Biochemist: The target is a DUF1876 domain-containing protein from Actinomycetes: MWDAEISITESGDEARAEARLRGKEGGQMVGQGTARRNPADENVPAIGDELAAARALSDLSHQLLQRAAHDIEVHTAKPVERLHP

The starting binder is a nanobody, numbered sequentially along its chain: EVQLVESGGGVVQPGRSLRLSCAASGFSIFLYPMHWVRQAPGKGLEWIGWINLLGSTGYNPSLKSLVTISRDDSTNTLYLQMNSLRAEDTAIYYCARDDTVVYGGTPAYWGKGTLVTVSS

Computed backbone of the complex, before any changes:
Amino acid sequence: MWDAEISITESGDEARAEARLRGKEGGQMVGQGTARRNPADENVPAIGDELAAARALSDLSHQLLQRAAHDIEVHTAKPVERLHP
Amino acid sequence: EVQLVESGGGVVQPGRSLRLSCAASGFSIFLYPMHWVRQAPGKGLEWIGWINLLGSTGYNPSLKSLVTISRDDSTNTLYLQMNSLRAEDTAIYYCARDDTVVYGGTPAYWGKGTLVTVSS
């Protein structure tokens, strides 16, 4: 079983999120995201939280893809062409 | 690792059009406001325009009739279309990522730039 958790903290005009993924073998991977409020933006903290979380999840997904590409290379003993998102 | 790589620069004659690309890796461009900025030789930075995460664009009023910003989320690529190029459009063109919510701010991550030379 794999577990995922998201934590979001707010400080001043910034929201920060961590998306944490723990695998079957106990390995852990952490994606991070931030969202900064421009003074011209309406101060709605939930929007910043939502974007920070989305950005953290996107970062985690990218790291996971890179790990999978590496594991394929090790399994096949051949370099894997890096793909863009 | 966040990377932005501009391409499509080169030497072009006045009156022609040119499309610049900005390939992004390490993040998804639809999650961030994205900007184009240029720097002419011996000059400061000049903001060209942006596209926000909702797909809305905004442009420097002095350039508005000459440029169009777009993006392709499936290829994670930002574009700058420039028309009716003039000698004063000679510059290094940068794409940049902005970490704000919607309405933009100071970009946090910049590409290496691509040189556009408009010369007869």

Structural biologist: All structures and outcomes here are computed rather than measured, with each effect judged by comparing predicted interfaces.

Biochemist: What does T100R/G104Y do in CDR3?

Structural biologist: It ranks worse than the starting design, our baseline. Binder Thr100 and Gly104 use their backbones to hydrogen-bond with target Arg55 and Asn38, respectively. Larger side chains might crowd that arrangement, but the mutant cannot be placed reliably, so its contacts are unknown.

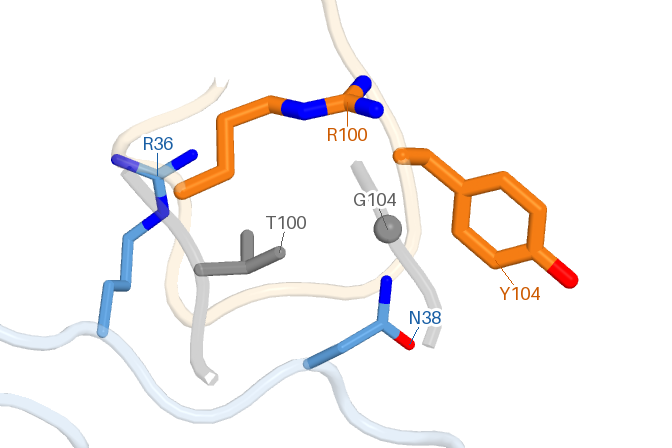
T100R/G104Y is overlaid on the earlier pose near target Arg36 and Asn38, with old side chains gray, new ones orange and target residues blue. In every panel, a dashed line is a polar contact in that particular model; a bond that most other predictions lack is treated as absent in the text.

Biochemist: And Y32E/P33W in CDR1?

Structural biologist: That comes out behind in the prediction. Binder Tyr32 rests against target Arg55, which binder Pro33 only grazes. Glutamate could in principle pair with arginine, but no dependable pose emerges, and either edit could be responsible.

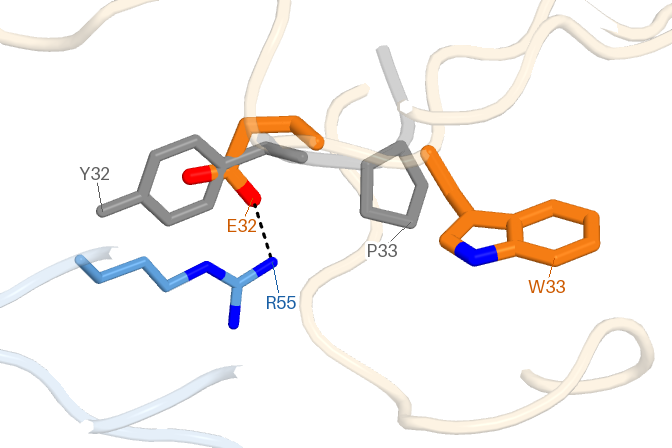
Y32E/P33W is shown with target Arg55.

Biochemist: What about Y32V/D99Q?

Structural biologist: It is a poorer predicted binder, with uncertain placement. In the baseline, binder Asp99 makes backbone hydrogen bonds to target Arg36 and Arg55, which glutamine could also make. Losing the binder's Tyr32 ring against that same Arg55 is a plausible cause, though not an isolated one.

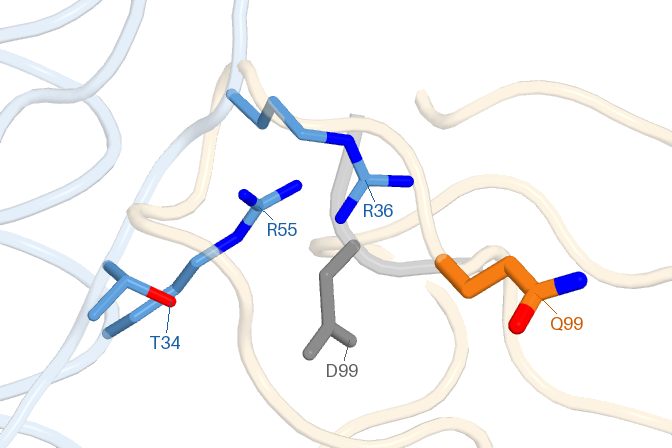
D99Q is overlaid on the earlier pose beside target Thr34, Arg36 and Arg55.

Biochemist: How does L53G/V102K fare?

Structural biologist: It is inferior by the score. Binder Leu53, in CDR2, makes a hydrophobic contact with Leu51 on the target's helix, while binder Val102 brushes target Asp41. Glycine removes the leucine side chain, and without a trustworthy pose I cannot say whether lysine reaches the aspartate.

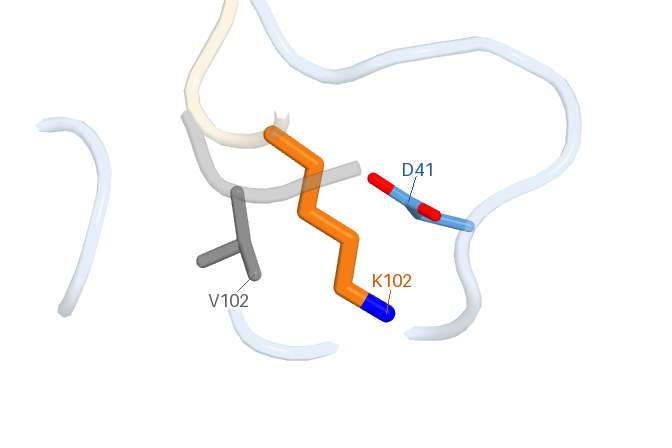
V102K is shown with target Asp41.

Biochemist: What happens with D99Q/T106D?

Structural biologist: It ranks about the same, so the baseline stays. Binder Gln99 keeps the backbone bonds to target Arg36 and Arg55 and adds a hydrogen bond to target Thr34. Binder residue 106 only skims Arg36 either way. Main-chain bonding may explain why position 99 accepts a different side chain.

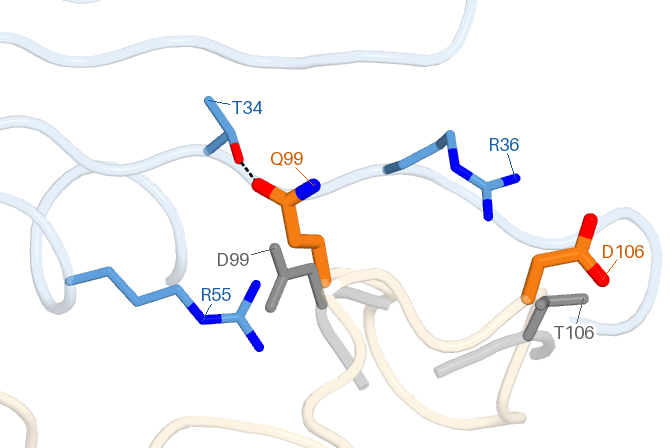
D99Q/T106D is shown with target Thr34, Arg36 and Arg55.

Biochemist: And G58N/T106S?

Structural biologist: This mutant comes out ahead in the prediction, and both edits enter the baseline. Binder position 58, in CDR2, has no persistent target contact before or after, and Ser106 gives up threonine's faint touch on target Arg36. Elsewhere, backbone hydrogen bonds appear from binder Val102 to target Asp41 and from binder Tyr103 to target Asn38. The effect may be indirect, and neither edit can be credited alone.

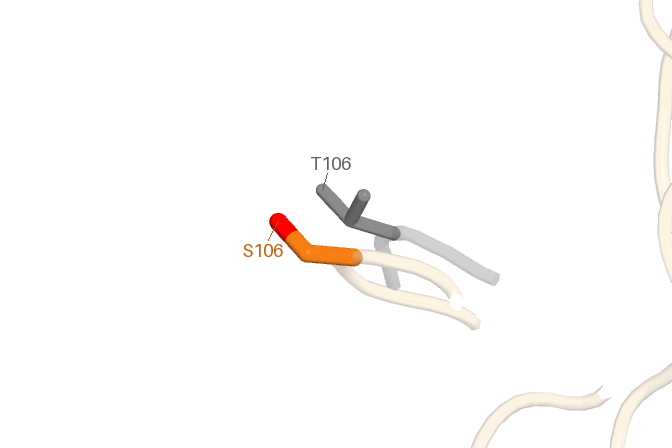
T106S is shown with no target residue near enough to draw.

Biochemist: What does Y103R do?

Structural biologist: It is expected to be a weaker binder. Like tyrosine, binder Arg103 lies against target Asn38, Ala40 and Asp41, and it adds a salt bridge to Asp41. Binder Val101 also gains contact with target Ile47. However, both newly acquired backbone bonds disappear, which suggests that fitting this target loop matters more than pairing charges.

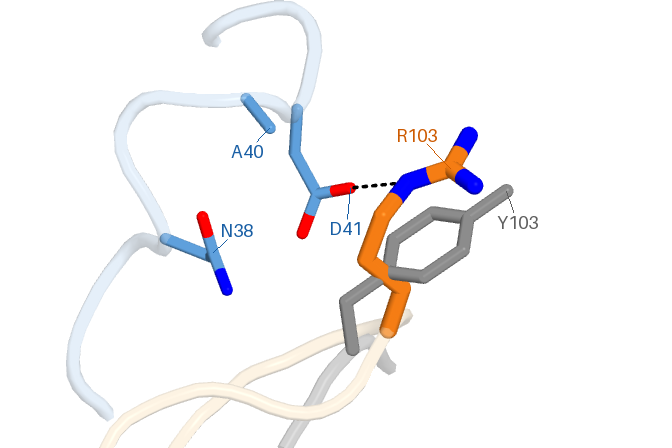
Y103R is shown with target Asn38, Ala40 and Asp41.

Biochemist: How about L31Q/V102D?

Structural biologist: It ranks far worse, and its position on the target is unresolved. In the baseline, binder Leu31 leans on target Arg55 and bonds to it through the backbone, while binder Val102 bonds to target Asp41. Losing nonpolar contact could hurt, as could putting an acid beside that aspartate.

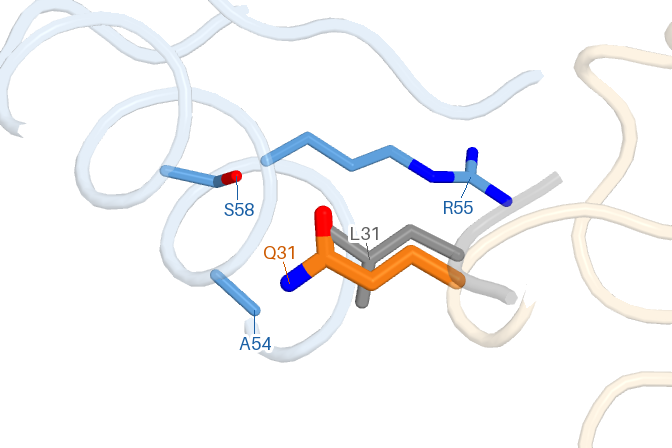
L31Q is shown with target Ala54, Arg55 and Ser58.

Biochemist: And F27N in CDR1?

Structural biologist: The prediction is essentially level, and the edit is not kept. Binder Phe27 has no consistent contact, whereas Asn27 meets target Ser58 and Asp59 and hydrogen-bonds to the latter's backbone. Binder Asp99 also gains a salt bridge to target Arg36. These added contacts don't explain the unchanged ranking.

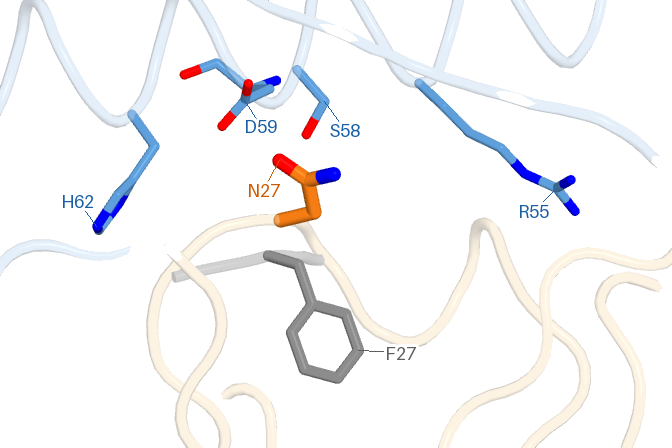
F27N is shown with target Arg55, Ser58, Asp59 and His62.

Biochemist: What comes of F27T/T100E?

Structural biologist: A poorer predicted binder. Binder Phe27 has no steady contact to lose, but Thr100 sits against target Arg36 and bonds through its backbone to target Arg55. Glutamate would seem to suit those arginines, yet the mutant has no reliable pose, leaving the cause open.

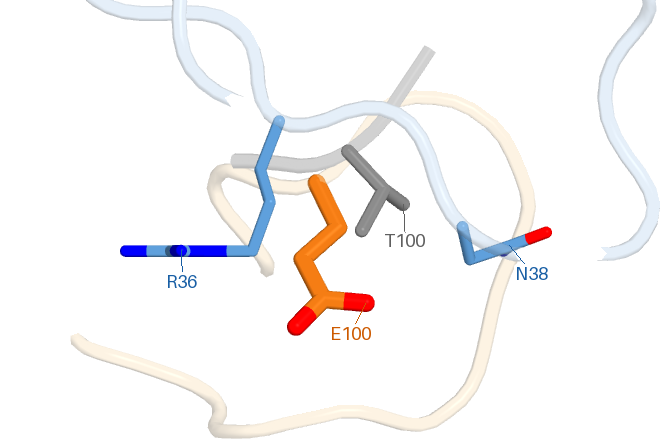
T100E is shown with target Arg36 and Asn38.

Biochemist: How does L53M compare?

Structural biologist: By the score, it is inferior. Binder Leu53 nestles against target Leu51, and with methionine the complex is no longer confidently modelled. Both side chains are hydrophobic, so I infer that leucine's branched shape suits this spot better than a flexible chain.

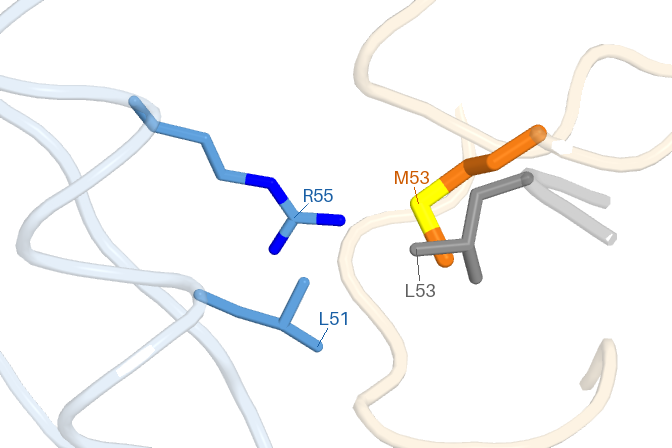
L53M is shown with target Leu51 and Arg55.

Biochemist: What about G26T/Y103H?

Structural biologist: It is a better predicted binder and becomes the baseline. Binder Gly26 grazes target Asp59 and His62, and Thr26 grazes only His62. Binder His103 keeps tyrosine's backbone bonds to target Asn38 and Asp41 and still lies against Asn38 and Ala40, though no longer against Asp41. A smaller ring may fit this loop well, but the two edits are not separated.

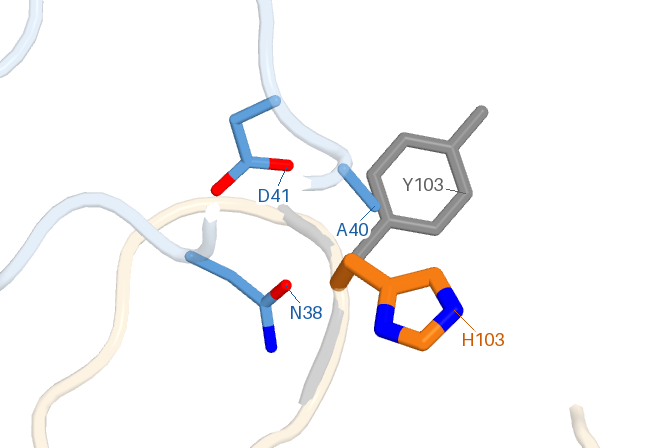
Y103H is shown with target Asn38, Ala40 and Asp41.

Biochemist: And G104S?

Structural biologist: That comes out far behind in the prediction. Serine keeps glycine's backbone bond to target Asn38. However, binder Asp99 loses a hydrogen bond to target Thr34, binder Val102 loses its bond to target Asp41, and binder His103 leaves target Ala40. Glycine probably permits a loop shape that even a small side chain disturbs.

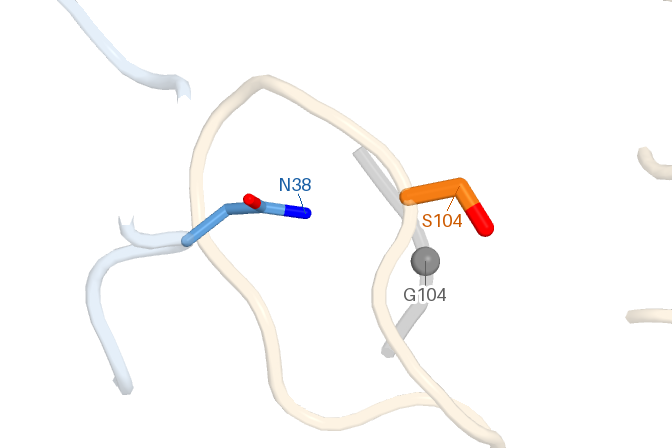
G104S is shown with target Asn38.

Biochemist: Where does Y32G/V102T land?

Structural biologist: It is expected to be a much weaker binder, and no convincing pose emerges. Glycine removes the binder ring that rests on target Arg55, while threonine adds polarity where the binder's backbone meets target Asp41. Every mutant replacing binder Tyr32 or Val102 has fallen behind, though always with another edit present.

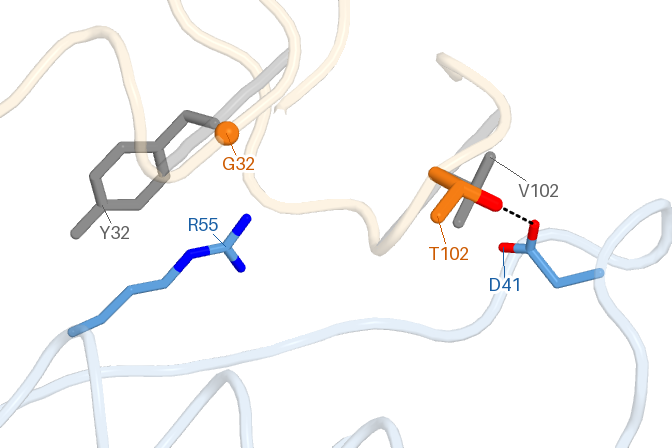
Y32G/V102T is shown with target Asp41 and Arg55.

Biochemist: What does T100E/V101G do?

Structural biologist: It ranks worse. Binder Glu100 keeps the backbone bond to target Arg55 and forms a salt bridge with target Arg36. Binder Gly101 retains its main-chain pairing with Arg36 but loses valine's contacts with target Ala35 and Leu51. Binder His103 trades packing against target Asn38 for a hydrogen bond to Asp41, and binder Asp99 loses target Thr34. The missing valine side chain may outweigh the new charge pair.

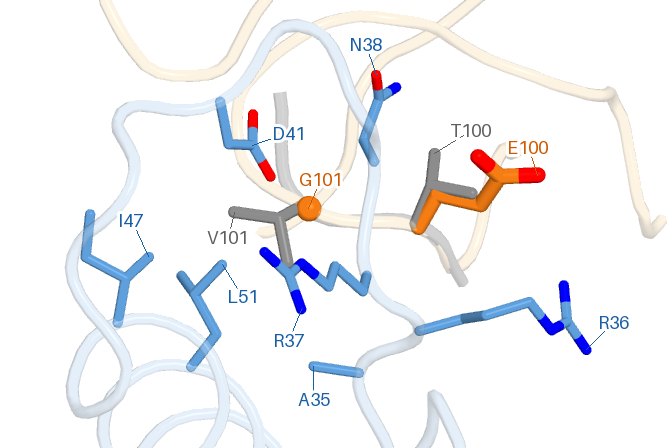
T100E/V101G is shown with target residues including Ala35, Arg36 and Leu51.

Biochemist: And V101Q?

Structural biologist: It is far superior by the score and is kept. Binder Gln101 preserves the main-chain pairing with target Arg36 and the contact with target Leu51, and now lies along Arg36 and Arg37 instead of Ala35. Its longer, polar-tipped side chain plausibly suits a site where a leucine borders charged residues.

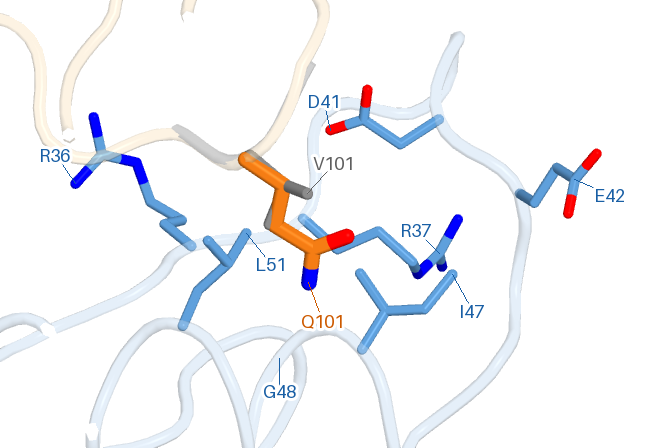
V101Q is shown with target residues including Arg36, Arg37 and Leu51.

Biochemist: Which design is best overall?

Structural biologist: The one carrying G26T/G58N/V101Q/Y103H/T106S. It ranks far better than the start, and its predicted interface is moderately confident. Its sequence is: EVQLVESGGGVVQPGRSLRLSCAASTFSIFLYPMHWVRQAPGKGLEWIGWINLLGSTNYNPSLKSLVTISRDDSTNTLYLQMNSLRAEDTAIYYCARDDTQVHGGSPAYWGKGTLVTVSS

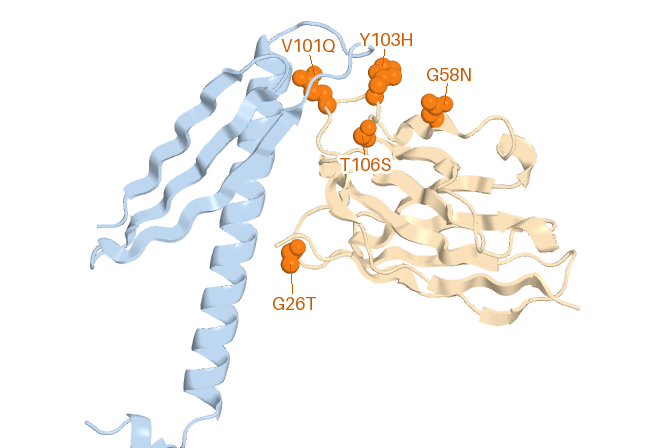
The final complex has the target in pale blue and the binder in pale orange, with side chains that differ from the start as orange spheres.

Biochemist: So what does this target want from a binder?

Structural biologist: The predictions favor a CDR3 whose backbone, from residue 99 to 104, hydrogen-bonds to target Arg36, Asn38, Asp41 and Arg55. On the binder, single edits support glutamine at 101, glycine at 104, a ring rather than arginine at 103, and leucine at 53, although that leucine is not among the final design's main contacts.

Paired edits suggest, less firmly, keeping the binder's nonpolar Leu31 and aromatic Tyr32 against target Arg55, along with binder Thr100, Val102 and His103. Binder position 99 appears to accept aspartate or glutamine. The predictions disfavor trimming contact residues to glycine, and every mutant that adds a full charge at binder position 100, 102 or 103 falls behind, even when a salt bridge forms.